Researcher: The only tryptophan of BolA, our target from Protostomia, lies on a glutamate-rich helix that forms the site together with a neighboring strand and loop. The binder is a nanobody.

Target: MPVLQSQVENKLRERLDPIFLKVEDFSDGCGFKYNIFIVSKQFEGQSLLQRQRLVNEILKEEMNDIHALTQKCVTPEQWEKMVAENPDLAKQDQVQKPSDSTKKCEFHQH

Starting nanobody: EVQLLESGGGEVQPGGSLRLSCAASGFTLSDYISSWYRQAPGKQREWVSVIFRSGSTYYAESVKGRFTISRDNAKNTLYLQMSSLRAEDTAVYYCTSIRLGRYTGLIEGYYWGQGTLVTVKP

This is the structural model for those sequences.
């Protein structure tokens, strides 16, 4: 696991105490790119914008090194609704580890 | 032994009503998130409705306003009241129950019934 990804995951776990956390690395050699999915009770009562701002504040130091970040921040009840609609999301053998596909930035550098 | 057993399916005219029941045994239904799914012939199974442990409910857009999910905790039974039925509602209906780990967010229990057939004649 890249050091930056571990730093992101550790900070999110420490600050948000998530019941589910998935960080997907889409880096392609042009910089670090992450998709973050977070389930936390701390998002209860917050708008989507407020949740995104909270995550950005938590990761403000790491953002200096992140080229692109997308995030989805949900409450435990929202997660339960997602699982009720698609249980495959929550199966233990479906807990996604980082992709093992070898990928390169398609951007040519000379 | 854990079991979910659906009943109440049958044939009905368009615009008609049916009430499906799902009796749970071997676990307490109110501790689980329970749903109805349906599968029409030759199609993929689709989610219809869910009732949470709190009693909150949600519906697929295609059934909203026509179907009502409910739970009777004393009878340990899940219901689906269907009204204004249409030909497209013809399917085998399944009840399901899921329990998620509080600190993992992953499935700890997941049960399906055998299904009950609803046929809405054209």
């Amino acid at each position: 696991m890249p050091v930056l990804q571990s730093q992101v995951e550790n900070k999110l776990r420490e600050r948000l105490d998530p019941i589910f956390l998935k960080v997907e690395d889409f880096s392609d050699g042009c910089g670090f790119k992450y998709n973050i999915f977070i389930v936390s009770k701390q998002f209860e009562g917050q708008s989507l914008l407020q949740r995104q701002r909270l995550v950005n504040e938590i990761l403000k130091e790491e953002m200096n090194d992140i080229h692109a970040l997308t995030q989805k921040c949900v409450t435990p009840e929202q997660w339960e609704k997602m699982v009720a609609e698609n249980p495959d999301l929550a199966k233990q053998d479906q807990v996604q580890k980082p992709s093992d596909s070898t990928k390169k930035c398609e951007f040519h550098q000379h | 032994e854990v079991q979910l057993l659906e009943s109440g399916g049958g044939e009905v005219q368009p615009g008609g009503s049916l009430r499906l029941s799902c009796a749970a045994s071997g676990f307490t239904l109110s501790d689980y998130i329970s749903s109805w799914y349906r599968q029409a012939p030759g199609k993929q199974r689709e989610w219809v409705s869910v009732i949470f442990r709190s009693g909150s409910t949600y519906y697929a857009e295609s059934v909203k306003g026509r179907f009502t999910i409910s739970r009777d905790n004393a009878k340990n039974t899940l219901y689906l009241q269907m009204s204004s039925l249409r030909a497209e509602d013809t399917a085998v209906y399944y009840c399901t129950s899921i329990r998620l780990g509080r600190y993992t967010g992953l499935i700890e229990g997941y049960y399906w019934g055998q299904g009950t057939l609803v046929t809405v004649k054209p």

Modeller: The structures and effects on binding are a prediction model's presumably reasonable guesses, not measurements. Numbering is sequential along each chain, not an antibody scheme. The nanobody's CDR1, CDR2 and framework meet BolA's helix, from E77 to E85, while CDR3 reaches BolA's W79, the strand at F20 and the stretch from P87 to Q92. Each design is built on and compared with the reference, the best so far.

Researcher: What does Y103R+G105N do in CDR3?

Modeller: It is predicted to be strongly deleterious. Y103 only grazes BolA's I19, while the G105 backbone hydrogen-bonds to BolA's W79. The variant has no reliable pose, so neither replacement can be singled out.

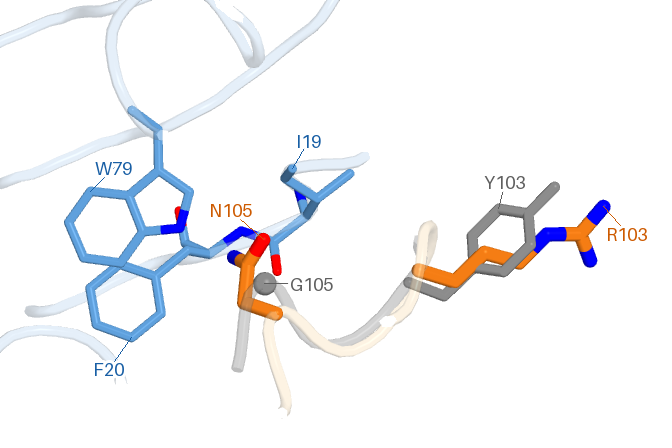
Y103R+G105N laid onto the earlier pose, with old side chains gray, new ones orange and target I19, F20 and W79 blue. Each close-up shows one of several predicted models, with close polar atoms joined by dashes; only those that persist from model to model count as bonds in the text.

Researcher: And L106Q, in the same loop?

Modeller: Predicted binding is much weaker. Leucine rests against BolA's F20, A90 and Q92, and with glutamine no dependable arrangement emerges. A polar amide probably suits this largely hydrophobic patch poorly.

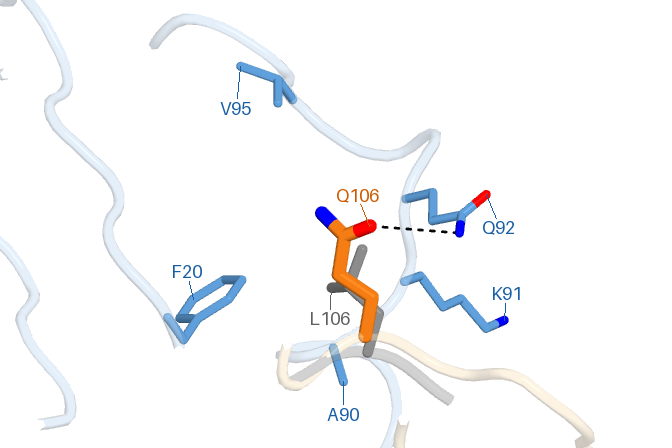
L106Q with target F20, A90 and Q92.

Researcher: What about I33A in CDR1?

Modeller: It is predicted to be neutral, so the reference stays. Isoleucine touches BolA's E80 and alanine makes no lasting contact, suggesting that this contact is dispensable here.

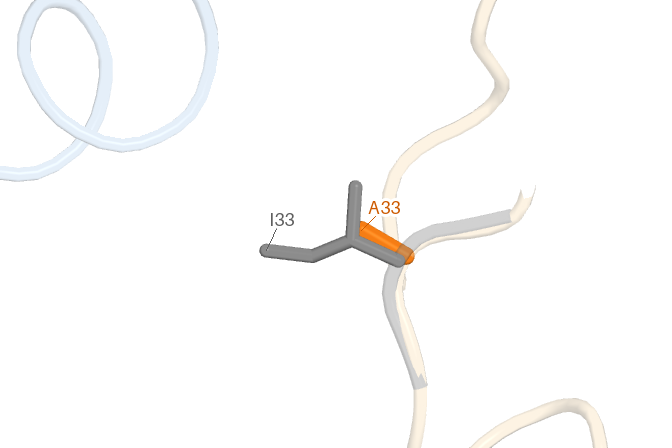
I33A, with the old binder laid onto the new pose and no target residue close enough to draw.

Researcher: How does Y58H+Y110L fare, spanning CDR2 and CDR3?

Modeller: The calculation favors it, and it becomes the reference. Histidine keeps tyrosine's contact with BolA's K81. L110 only brushes BolA's P87 and K91, where tyrosine packed, but the nanobody's I107 gains BolA's V83. CDR3 may settle differently, though neither replacement can take sole credit.

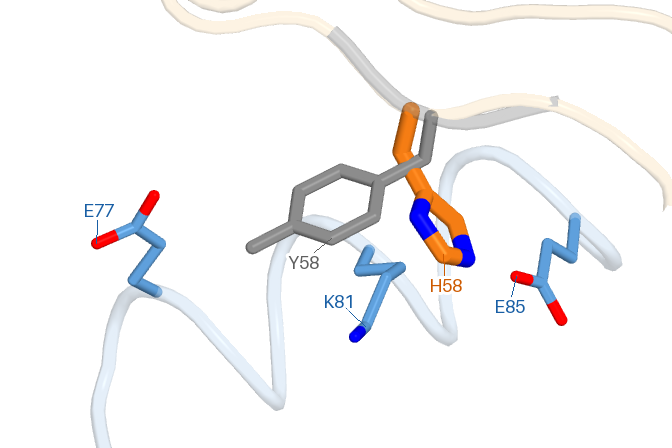
Y58H with target E77, K81 and E85.

Researcher: What follows from L100F in CDR3?

Modeller: Predicted affinity is far lower. Leucine fits against BolA's E80 and V83, whereas the variant cannot be placed with confidence. The rigid ring may be too bulky beside the helix.

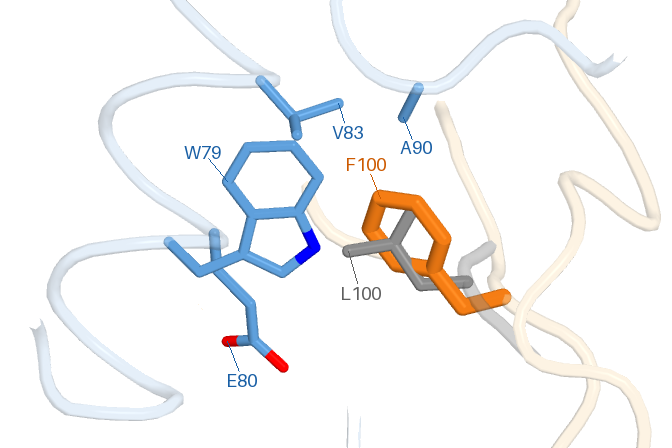
L100F laid onto the earlier pose, with target W79, E80 and V83.

Researcher: And F52M in CDR2?

Modeller: The modelled interaction gets stronger, making this the reference. Phenylalanine contacts BolA's E77 and K81; methionine adds E80, and the nanobody's S54 and S56 gain hydrogen bonds to BolA's E77. A flexible chain plausibly fits better along the carbon stems of these charged residues.

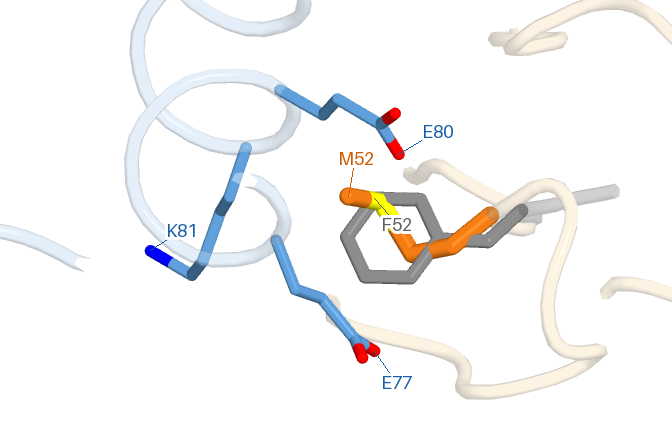
F52M with target E77, E80 and K81.

Researcher: What of I33A+M52L+Y103T, one replacement in each CDR?

Modeller: The combination is predicted to be beneficial, and all three carry forward. Each keeps its BolA partners: E80 for A33; E77, E80 and K81 for L52; and, faintly, I19 for T103. The nanobody's R53 now leans on BolA's E80, and L100 reaches BolA's W79. Less bulk may let the loops sit closer, but the contributions cannot be separated.

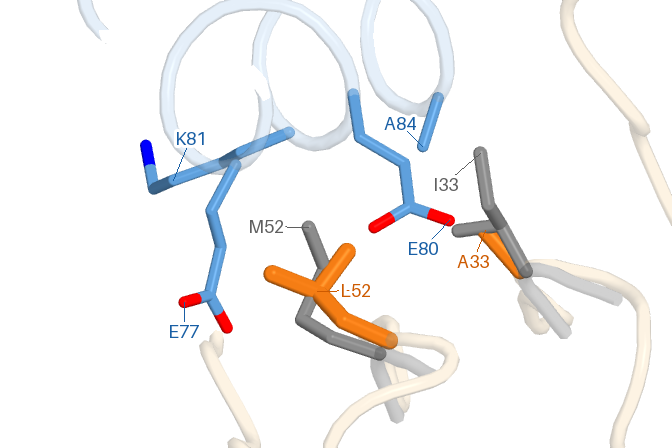
I33A+M52L with target E77, E80, K81 and A84.

Researcher: How about L52W+H58Y in CDR2?

Modeller: The calculation strongly disfavors it. L52 lies along BolA's helix and H58 meets BolA's K81, but the variant finds no convincing pose. Crowding by tryptophan is plausible, although tyrosine may contribute.

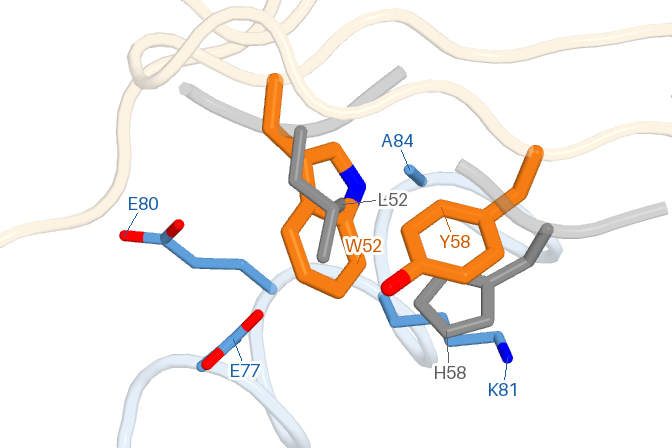
L52W+H58Y with target E77, E80, K81 and A84.

Researcher: And A33M+S54N, in CDR1 and CDR2?

Modeller: Predicted binding is weaker. Methionine extends beyond BolA's E80 to V83 and A84, but asparagine loses serine's hydrogen bond to BolA's E77. The nanobody's L52, R53 and L100 each lose a packing contact too, so the longer side chains may displace their neighbors.

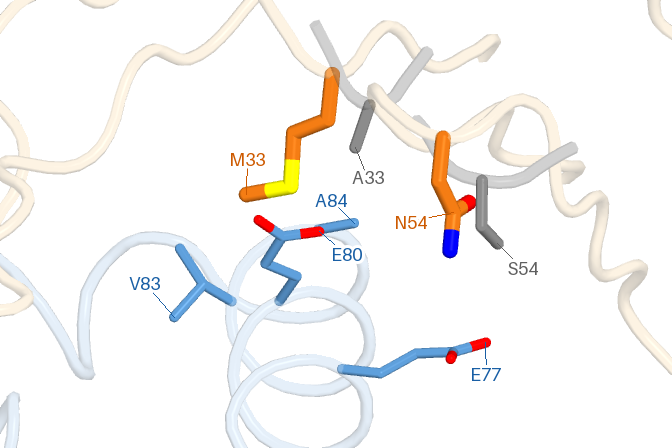
A33M+S54N with target E77, E80, V83 and A84.

Researcher: What happens with I107Y+L110I in CDR3?

Modeller: The modelled interaction gets weaker. Tyrosine keeps the backbone hydrogen bond with BolA's A90, but trades packing on BolA's V83 and P87 for K91 and loses the bond to Q92. I110 sits more firmly on BolA's P87 than leucine does, apparently without compensating.

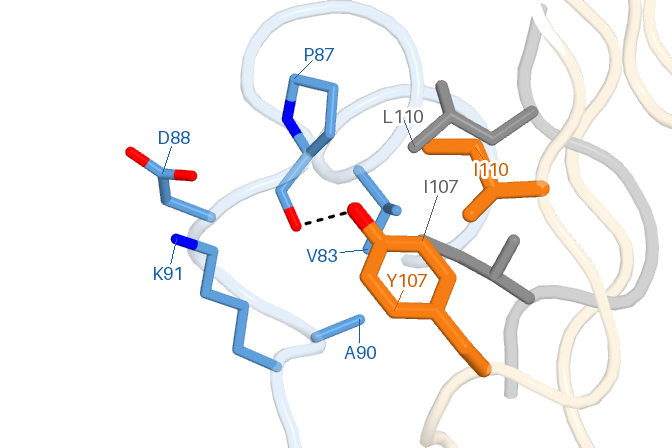
I107Y+L110I with target V83, P87, A90 and K91.

Researcher: And H58Y+G101P+L110V, across CDR2 and CDR3?

Modeller: This design is predicted to be deleterious. Position 58 still meets BolA's K81, position 101 has no persistent contact either way, and valine loses a faint touch on BolA's P87. The nanobody's R53 gains a backbone hydrogen bond to BolA's E80, but R102 approaches BolA's K41, where like charges may repel.

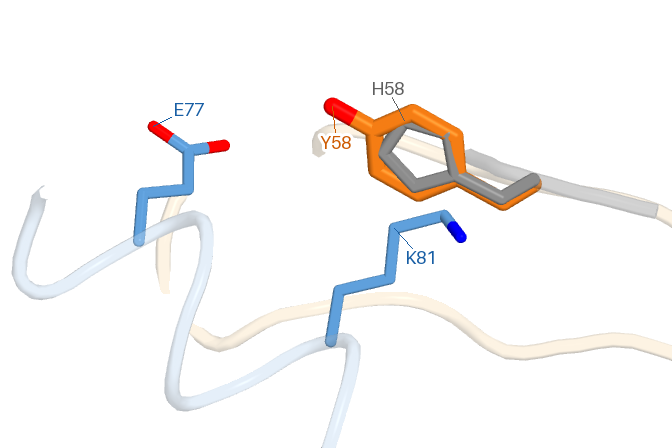
H58Y with target E77 and K81.

Researcher: What does G105R do alone in CDR3?

Modeller: Predicted affinity is lower. Glycine's backbone hydrogen-bonds to BolA's I19 and W79. Arginine loses both bonds and lies against BolA's F20, while neighboring L106 loses its packing. A side chain here seems to disturb the loop's close approach.

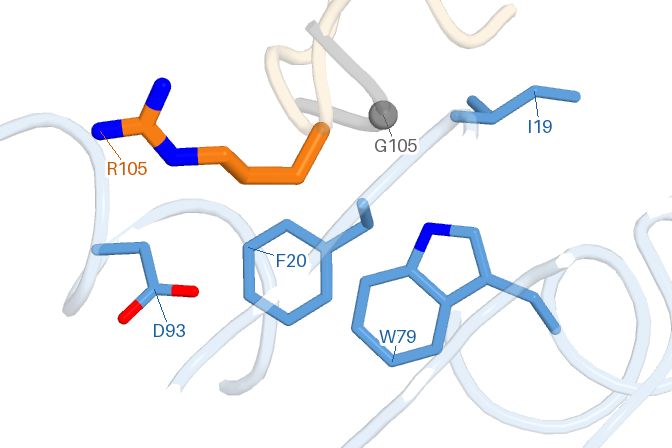
G105R with target I19, F20 and W79.

Researcher: What about A33I+L52F, restoring two starting residues?

Modeller: It is strongly disfavored by the calculation. Both positions keep their partners, yet R53, S54 and L100 lose contacts with BolA's E80, E77 and W79 respectively. The bulkier pair probably holds the surrounding loops off the helix.

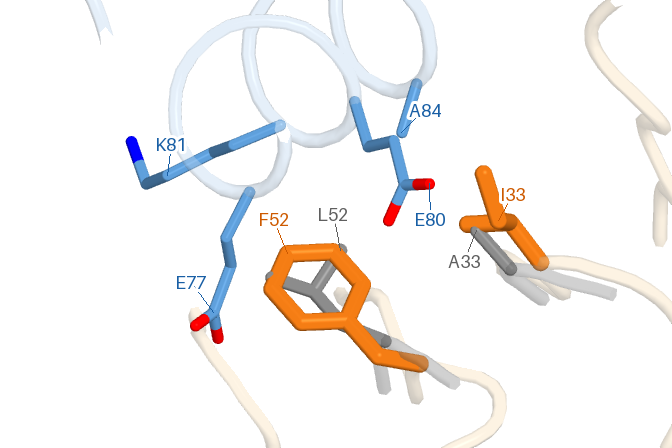
A33I+L52F with target E77, E80, K81 and A84.

Researcher: And E108D in CDR3?

Modeller: Predicted binding is essentially unchanged, and the reference stays. Either acid merely skims BolA's Q92, so the shortening presumably matters little.

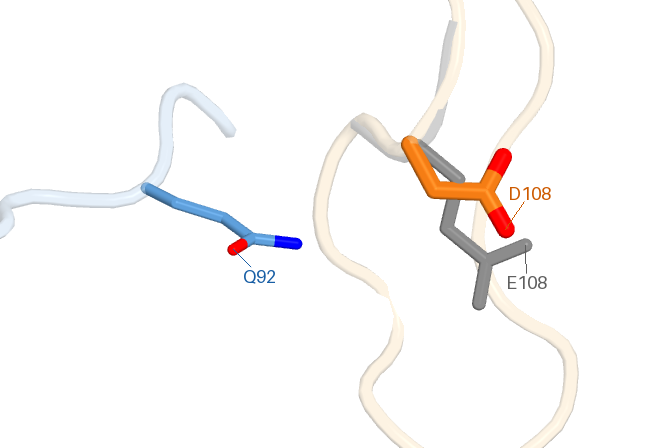
E108D with target Q92.

Researcher: How does L52I+G105I fare, in CDR2 and CDR3?

Modeller: The calculation disfavors it. I52 loses BolA's K81. I105 gains broad hydrophobic contact, including BolA's F20, F37 and V95, but gives up the backbone bond to I19. L100 and L106 also lose BolA's W79 and F20 respectively. The added packing apparently cannot replace the original fit.

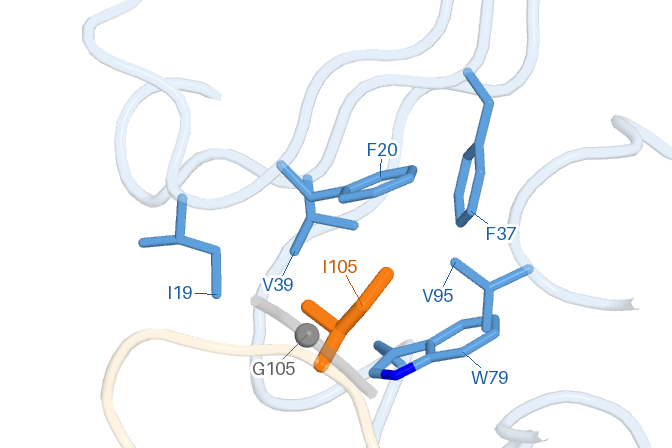
G105I with target I19, F20, F37, W79 and V95.

Researcher: And H58Q+L110I, in those same loops?

Modeller: Predicted binding is weaker. Glutamine keeps the contact with BolA's K81, and isoleucine firms up that with P87. The nanobody's L100 loses BolA's W79, but contacts at the replaced positions do not explain the result.

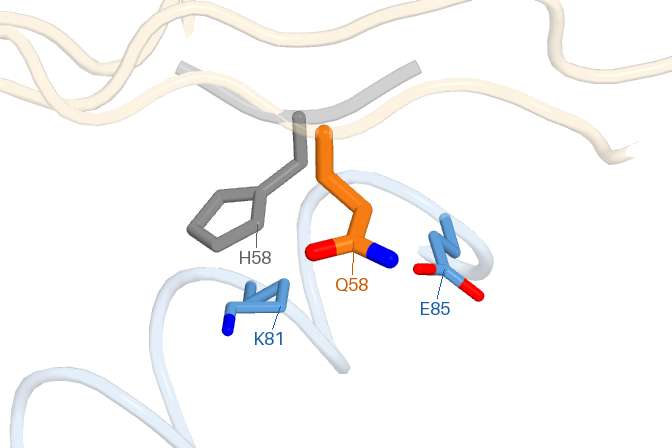
H58Q with target K81 and E85.

Researcher: What comes of H58D+L106P?

Modeller: The modelled interaction gets much weaker. Aspartate adds a salt bridge to BolA's K81 but sits near the like-charged E85. Proline gives up most of leucine's packing, and G105 loses its bond to BolA's I19. Repulsion and a distorted CDR3 may both outweigh the gains, which include a salt bridge from R102 to BolA's D17.

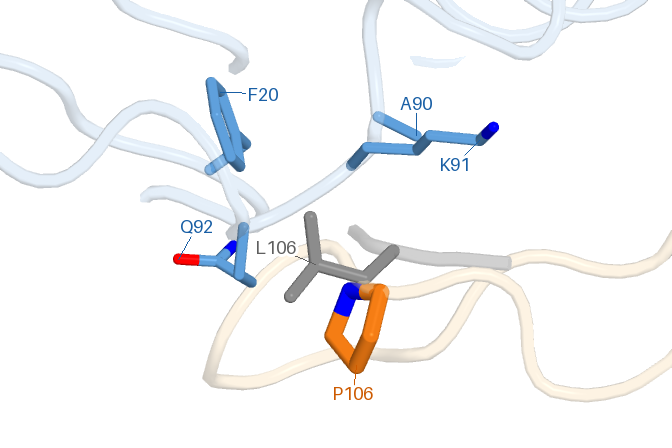
L106P with target F20, A90 and Q92.

Researcher: And H58Y+G105T+L106M?

Modeller: It is predicted to be deleterious. Y58 still contacts BolA's K81. Threonine exchanges glycine's hydrogen bonds for packing on BolA's F20 and W79, methionine retains only BolA's Q92, and I107 loses its backbone bond with BolA's A90. This stretch of CDR3 seems to lose its anchoring.

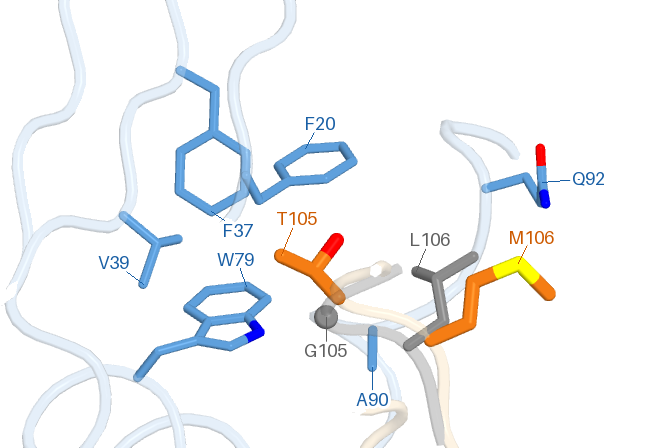
G105T+L106M, with the old binder laid onto the new pose, beside target F20, W79, A90 and Q92.

Researcher: What about S54N+L100V, in CDR2 and CDR3?

Modeller: Predicted affinity is lower. Here asparagine preserves the hydrogen bond to BolA's E77, while valine keeps BolA's V83 but loses W79 and E80. Valine may be too short, though its effect is not isolated.

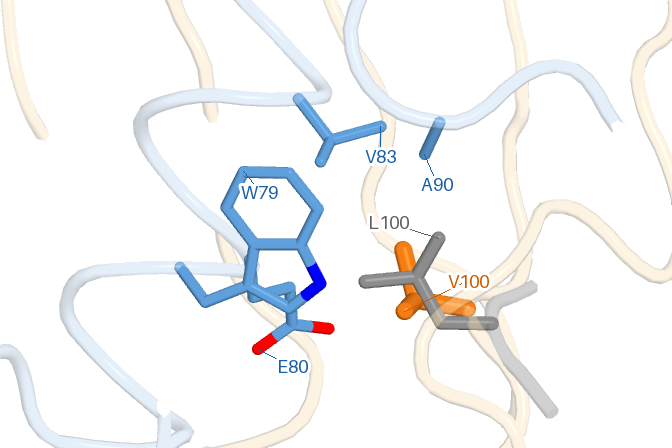
L100V with target W79, E80 and V83.

Researcher: Which design is best overall?

Modeller: The one carrying I33A+F52L+Y58H+Y103T+Y110L relative to the start. Its predicted binding is far stronger, and its interface is confidently modelled.

Final nanobody: EVQLLESGGGEVQPGGSLRLSCAASGFTLSDYASSWYRQAPGKQREWVSVILRSGSTHYAESVKGRFTISRDNAKNTLYLQMSSLRAEDTAVYYCTSIRLGRTTGLIEGLYWGQGTLVTVKP

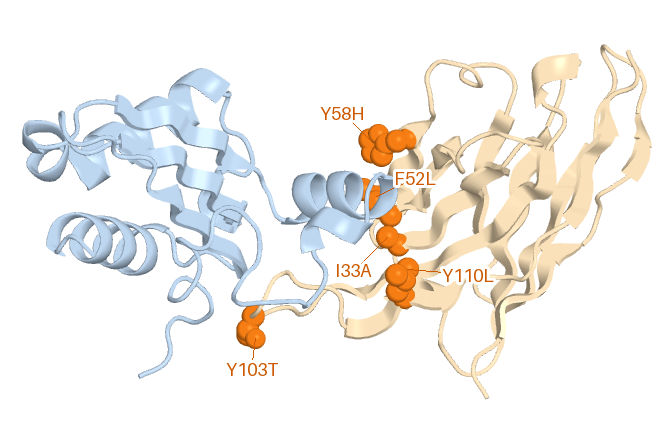
The final complex, with BolA pale blue, the nanobody pale orange and side chains that differ from the start as orange spheres.

Researcher: So what does BolA want from a binder?

Modeller: Along BolA's helix, the predictions favor modest bulk: leucine at nanobody position 52 together with alanine at 33, leaving R53 to form a salt bridge with BolA's E80 and S54 to hydrogen-bond to its E77. Histidine at 58 belongs to the favored combination, though it is never changed alone. Framework Y37, W47 and V50 meet BolA's A84 and E85 and remain untested.

In CDR3, they favor glycine at 105 for backbone bonds to BolA's I19 and W79, with aliphatic L100, L106 and I107 covering the surface around BolA's F20, V83, P87 and A90. They disfavor designs with aromatics at 52, 100 or 107, side chains at 105, or glutamine, proline or methionine at 106. Extra contacts tend not to pay when they cost neighboring residues their packing and hydrogen bonds.